The binder in this design exercise covers a stretch of β-sheet, along with the loops and the bit of helix at its edges, on a DUF6318 domain-containing protein from Actinomyces slackii. All structures and outcomes here come from computation, not from experiment.

The target: MEEWGLKQEALATAAPVMPELATYNTPEGRGAAAEYFASLLPYASATGDLTEWKAMSEERCEFCKSVIDDFTNLHDSGGWMDPWDLTITETTIYEQNEGYDYASVELKLAQSEAVRHDGTGGQTTHDASSETTLKLALRWNGKRWVVGEGEHS

The starting design, a 66-residue minibinder: NEDEEIVEEFIELTKSLDRDEKIILLEQLYEYLKERFAAYEAKSEEERNRNFDDRVKVLNEIHAAE

The predicted pose of the binder on its target:
């Protein structure tokens, strides 16, 4: 069964590994944490494993919740996405202002073509994109970077 | 623009409030900015970028008050 085989390949997608740099409360650590967070998108879409995405997502982050809801609904319906690539072509780390814990990171992204399976035999192809932007607001919560706001455009 | 002025004036007004009142008003401002963002579909990149920056500023104020 061709479709079952594609699903098993997607489910076997290797999880991104959080780099050590992302574990430090520094501007460079914030940038690495933002990059790691973005790298979870191909993984979570293919596998439905939102564990790390949820762990980094604050309750108030509506962008974070929209991704959780989308991939949860997809996988609960028996759907998945075929493995696809996300390439970060530029990372901009904005200054953390005095008295404020959230500080922004902007990522320029290139995305490979991606195929979404709805679980009923229906498919949608998302065209490759060479320039999208992901903006994230992150803070150090005492143990790790967490995301309080996001915007993908 | 108007949103930037509204955000700065609103934040200033909250400085005299107790913690709970300050958070309530700041959360209302945050919701206002999100509604404006939803309406930005036809707006410039600059306006969308400023809305994001304003939302982060209000988020920071909420967090500092909590």
């Amino acid at each position: 069964m061709e479709e079952w085989g594609l699903k098993q390949e997607a489910l076997a997608t290797a999880a991104p590994v959080m780099p050590e740099l992302a574990t430090y409360n520094t501007p460079e650590g914030r940038g690495a944490a933002a990059e790691y967070f973005a790298s979870l998108l191909p993984y979570a879409s293919a596998t439905g494993d939102l564990t790390e995405w949820k762990a980094m997502s604050e309750e108030r982050c509506e962008f974070c919740k929209s991704v959780i809801d989308d991939f949860t609904n997809l996988h609960d319906s028996g759907g998945w996405m075929d493995p696809w690539d996300l390439t970060i072509t530029e990372t901009t780390i904005y200054e953390q202002n005095e008295g404020y814990d959230y500080a922004s990171v902007e990522l320029k992204l290139a995305q490979s073509e991606a195929v979404r399976h709805d679980g009923t035999g229906g498919q949608t192809t998302h065209d490759a994109s060479s320039e999208t932007t992901l903006k994230l607001a992150l803070r150090w919560n005492g143990k790790r970077w967490v995301v309080g706001e996001g915007e993908h455009s | 623009n108007e949103d930037e002025e509204i955000v700065e004036e609103f934040i200033e007004l909250t400085k005299s409030l107790d913690r709970d009142e300050k958070i309530i008003l700041l959360e209302q401002l945050y919701e206002y900015l999100k509604e404006r963002f939803a309406a930005y579909e036809a707006k410039s990149e600059e306006e969308r970028n400023r809305n994001f920056d304003d939302r982060v500023k209000v988020l920071n104020e909420i967090h500092a008050a909590e």

The binder lays its third helix across the sheet, reaching the target's Y100–Y102 loop, while its second helix faces the target's R60 and E62. Each variant is compared with the incumbent, the best design so far.

Is predicted binding to the target enhanced by F10->L + K34->R + N49->K?

Prediction: Yes, enhanced. On the third helix, K49 rests against the target's K135, where asparagine made a hydrogen bond, and the binder's E45 gains a salt bridge to that same lysine. On the second, R34 still touches the target's E62 but drops the salt bridge, while the binder's E31 is no longer close to that like charge. Position 10 is away from the interface. The charges may be better arranged, though no single edit can take the credit. All three are carried forward.

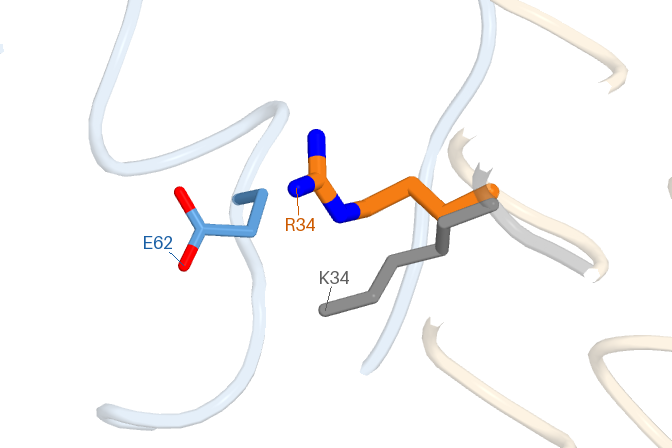
K34->R beside the target's E62, with the old side chain in gray, the new one in orange and target residues in blue. Each close-up shows one of several predicted models, with close polar atoms joined by dashes; the description keeps to bonds found in a majority of the models.

Which tag fits the predicted binding of Y30->L: better, worse or tie?

Prediction: Tie. Leucine, on the second helix, keeps tyrosine's contact with the target's R60 but cannot hydrogen-bond to the target's E149. The binder's R34 picks up a hydrogen bond to the backbone of R60, which may offset the loss. The incumbent stays.

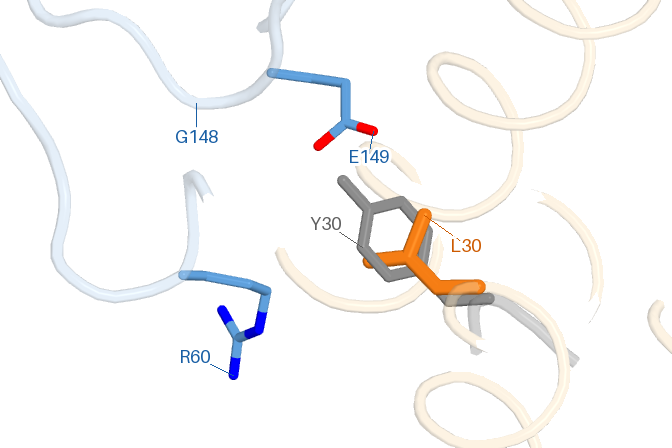
Y30->L with the target's R60, G148 and E149.

Would Y30->F + R48->K + R55->Y change how the binder is expected to hold the target?

Prediction: Yes, it holds far more weakly. The binder's R55, on the third helix, forms salt bridges with the target's E149 and E151, and tyrosine only grazes them. F30 touches E149 without a hydrogen bond, and K48 settles against the target's S153. Leaving the acidic pair without its positive partner is the likeliest cost.

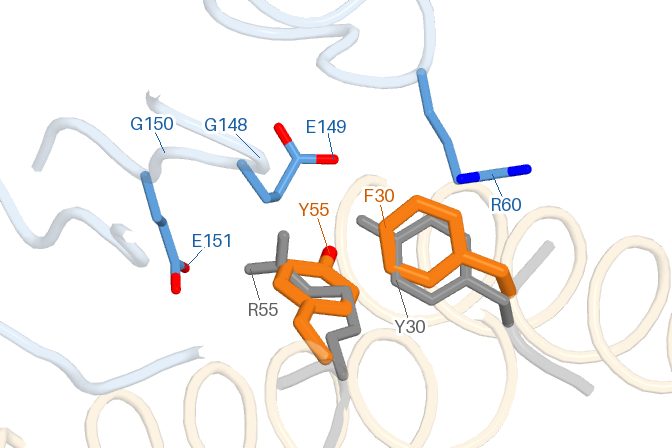
Y30->F and R55->Y with the target's R60 and G148 through E151.

Does the modelled binder bind better with R48->T + F52->N + L59->V?

Prediction: No, far worse. The variant cannot be placed on the target with confidence. In the incumbent, F52 lies across the target's K135, L136 and E149 through E151, and L59 covers the target's Y102 and G148, while R48 is peripheral. Glycines leave room on a sheet for a partner's large side chains, and these smaller replacements probably fail to fill it.

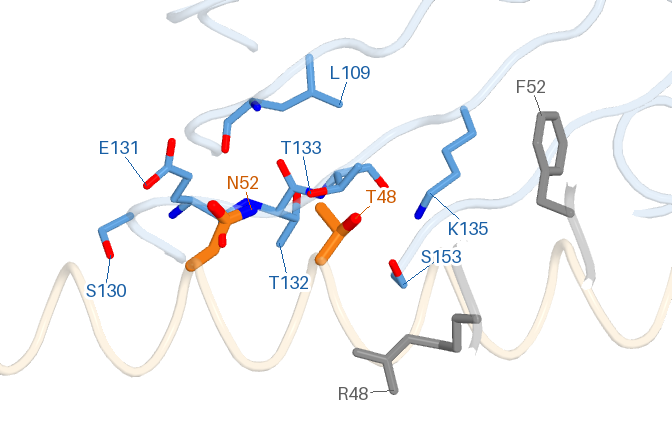
F52->N and R48->T, laid onto the incumbent's pose, with the target's L109, S130 through T133, K135 and S153.

Does E9->F weaken or strengthen the predicted association?

Prediction: It does neither. Position 9 sits on the first helix, where neither glutamate nor phenylalanine makes lasting contact with the target. The edit is not kept.

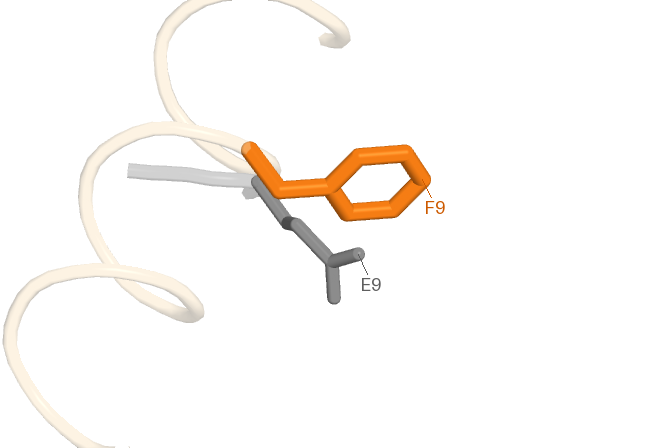
E9->F, with no target residue close enough to be drawn.

Is computed binding better after I24->R + E41->P + K57->Q, or not?

Prediction: Better, yes. Positions 24, on the second helix, and 41, in a loop, stay clear of the target, and Q57 merely brushes the target's Y100, which lysine leaned on. The contacts do not explain the gain. Proline might stiffen the loop, but that is a guess. All three edits join the incumbent.

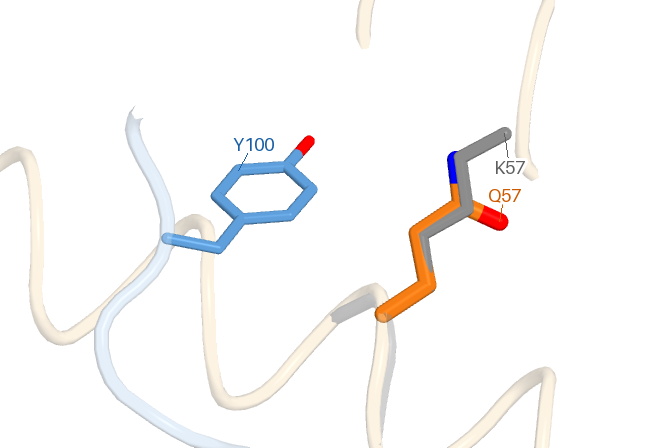
K57->Q beside the target's Y100.

Is predicted binding enhanced by L59->W + N60->D + E66->D?

Prediction: No, greatly diminished, and no reliable binding position emerges. Tryptophan may be too bulky for leucine's place against the target's Y102 and G148. Aspartate lacks the amide with which the binder's N60 can donate hydrogen bonds to the backbone of the target's D101 and Y102. The shorter acid at the binder's tail may also miss the target's R60. Any of these could contribute.

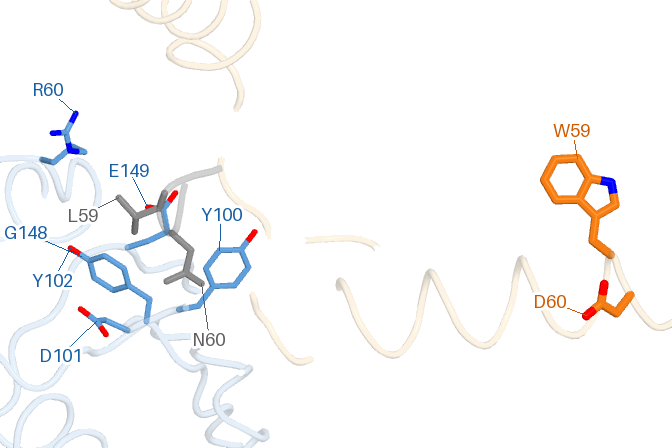
L59->W and N60->D, laid onto the incumbent's pose, with the target's R60, Y100 through Y102, G148 and E149.

Better, worse or tie: what is expected of Y30->K + F52->Y + V56->Y?

Prediction: Worse, by a wide margin. Yet new contacts appear. K30 forms a salt bridge with the target's E149, and Y52 hydrogen-bonds to the target's S104 and the backbone of L136 and A137. Y56 extends beyond valine's contact with A137 to the target's Y100 and Y102. The binder's E45 does lose its bridge to the target's K135. Two tyrosines a helical turn apart may crowd the interface, but the contacts give no clear explanation.

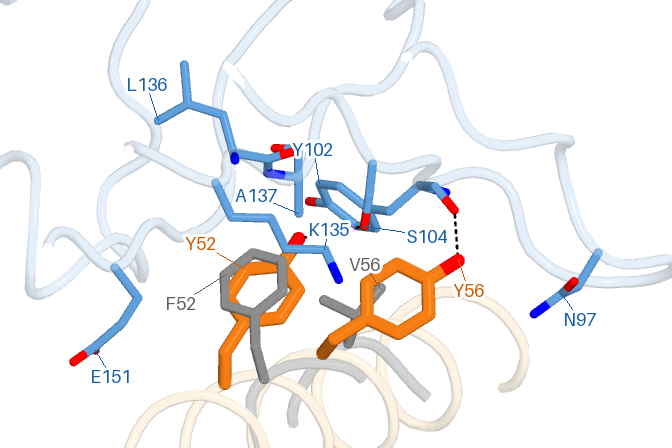
F52->Y and V56->Y with the target's N97, Y102, S104, K135 through A137 and E151.

Would V56->L + L59->I + E66->K leave the modelled binder binding any differently?

Prediction: Yes, more weakly. L56 trades the target's A137 for Y102, and I59 keeps Y102 but exchanges G148 for the target's R60. At the tail, a salt bridge to that arginine gives way to two positive charges side by side. Repulsion is a plausible cause, though the altered packing may share the blame.

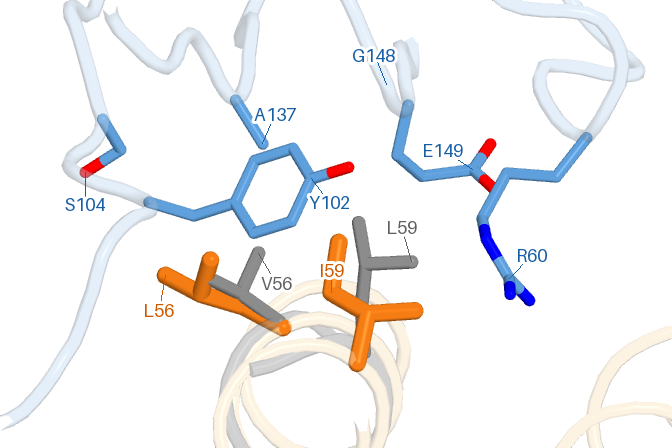
L59->I and V56->L with the target's R60, Y102, S104, A137, G148 and E149.

Is the binder expected to bind better with F52->Y alone?

Prediction: No, worse. Tyrosine keeps most of phenylalanine's footprint and again hydrogen-bonds to the target's S104 and the backbone of L136 and A137. Nearby, the binder's D53 replaces E45 as the partner of the target's K135, and the binder's K49 leaves the target's Y94. Burying a hydroxyl means stripping away its water, and the new bonds may not repay that cost.

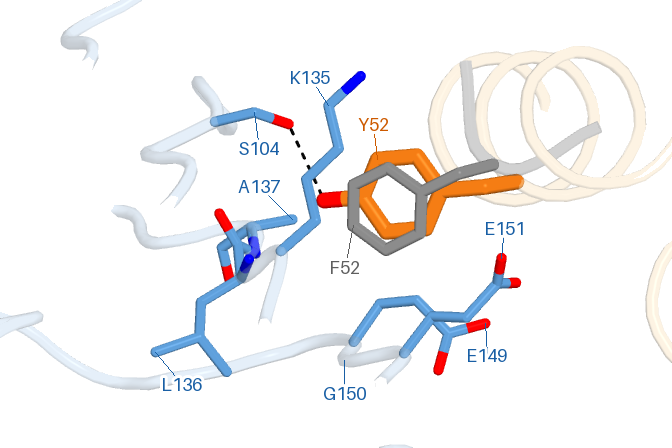
F52->Y with the target's S104, K135 through A137 and E149 through E151.

Does R34->K + F37->I + R48->Y weaken or strengthen the computed association?

Prediction: It weakens it. K34 restores the salt bridge to the target's E62, and Y48 lies against the target's E151, which arginine only skimmed. However, I37, in a loop, loses phenylalanine's faint touch on E151, and the binder's K49 comes away from the target's Y94 and K135. Those losses may outweigh the gains.

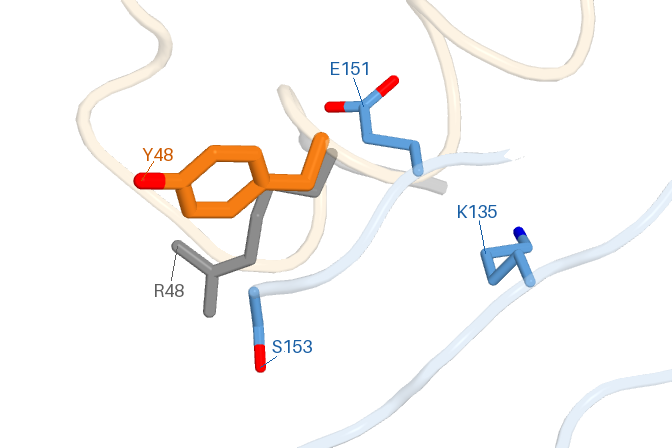
R48->Y with the target's K135, E151 and S153.

After N60->V, is predicted binding better, or not?

Prediction: Not better. It is far worse, and the binder adopts a different pose. Valine still touches the target's Y100, but the contact with Y102 and the hydrogen bonds to the backbone of D101 and Y102 are gone. This lone edit suggests that asparagine's amide holds the third helix in register with the target's loop.

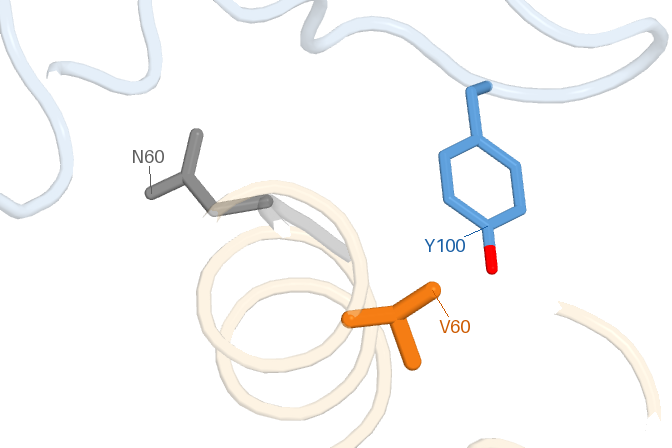
N60->V beside the target's Y100, with the old binder laid onto the new pose.

Is modelled binding enhanced by H63->Y?

Prediction: No, sharply diminished. Near the end of the third helix, histidine hydrogen-bonds to the target's D101 and nestles among D101, Y102 and R139. Tyrosine keeps the last two neighbors but abandons D101, hydrogen-bonding to the target's E58 and R139 instead. The compact ring and its link to D101 appear to suit this site better.

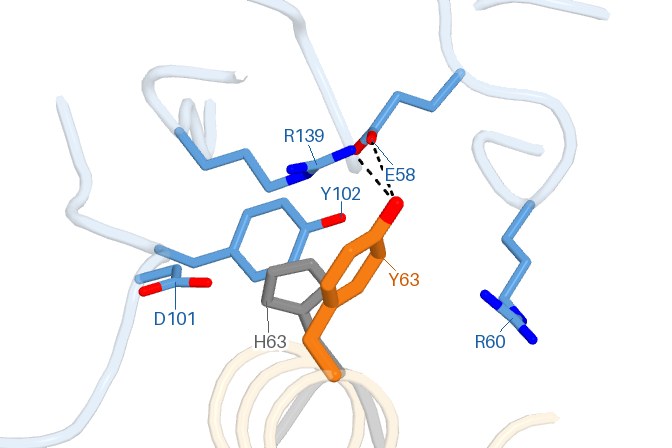
H63->Y with the target's E58, R60, D101, Y102 and R139.

How should the predicted binding of R34->S + F52->G + R55->K be tagged: better, worse or tie?

Prediction: Much worse, with no dependable placement on the target. Glycine removes the ring that covers the sheet and tends to destabilize helices. Serine is probably too short to reach the target's E62, and lysine may span the target's E149 and E151 less well than arginine. The missing ring is a natural suspect, though it is not tested alone.

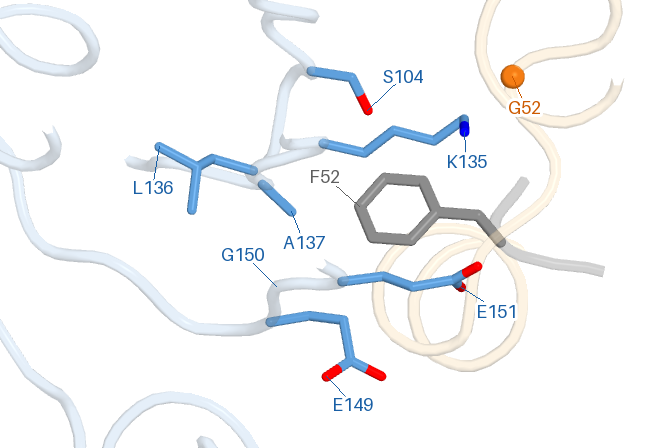
F52->G, laid onto the incumbent's pose, with the target's S104, K135 through A137 and E149 through E151.

Would F52->V + R55->Y + E66->D make any difference to expected binding?

Prediction: Yes, it is much weaker. V52 reaches the target's K135 and E151 but no longer L136, E149 or G150. Y55 leans on E149 without arginine's salt bridges, and D66 loses hold of the target's R60. Packing and charge pairing suffer together, which probably accounts for the size of the drop.

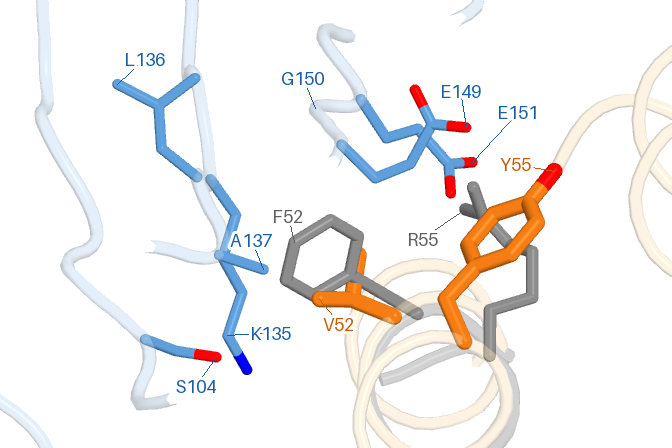
F52->V and R55->Y with the target's S104, K135 through A137 and E149 through E151.

Does the present incumbent bind better in the model with Y30->L?

Prediction: Yes, better. As before, leucine stays against the target's R60 and gives up the hydrogen bond to E149, while the binder's R34 bonds to the backbone of R60. The same edit tied before I24->R + E41->P + K57->Q was adopted, and the contacts do not explain the difference, so its benefit may depend on the background. It is kept.

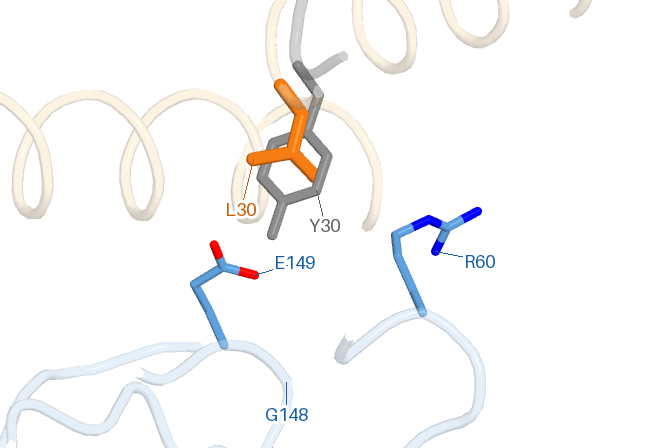
Y30->L with the target's R60, G148 and E149.

The best design overall carries F10->L + I24->R + Y30->L + K34->R + E41->P + N49->K + K57->Q. It has a confidently modelled interface and is predicted to bind far better than the start.

Its sequence: NEDEEIVEELIELTKSLDRDEKIRLLEQLLEYLRERFAAYPAKSEEERKRNFDDRVQVLNEIHAAE

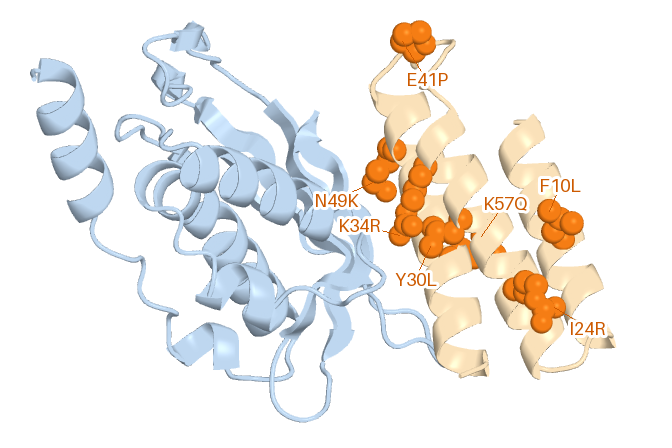
The whole final complex, with the target in pale blue, the binder in pale orange and side chains that differ from the start as orange spheres.

What does this target want? The predictions favor a third helix with phenylalanine at 52 over the sheet, asparagine at 60 against the backbone of the target's D101 and Y102, and histidine at 63 beside D101. Single edits support each of these. Combined edits suggest also keeping arginine at 55 for the target's E149 and E151, valine at 56 and leucine at 59 for close packing, and glutamate at 66 for the target's R60.

Around that core, the favored design places L30 and R34 against the target's R60, and E45 and K49 by the target's K135. The predictions argue against shrinking position 52 or adding a hydroxyl there, stripping the charge from 55, and putting a positive tail beside the target's R60. Above all, they discourage trading a well-fitted side chain for a bigger one just because it offers new hydrogen bonds.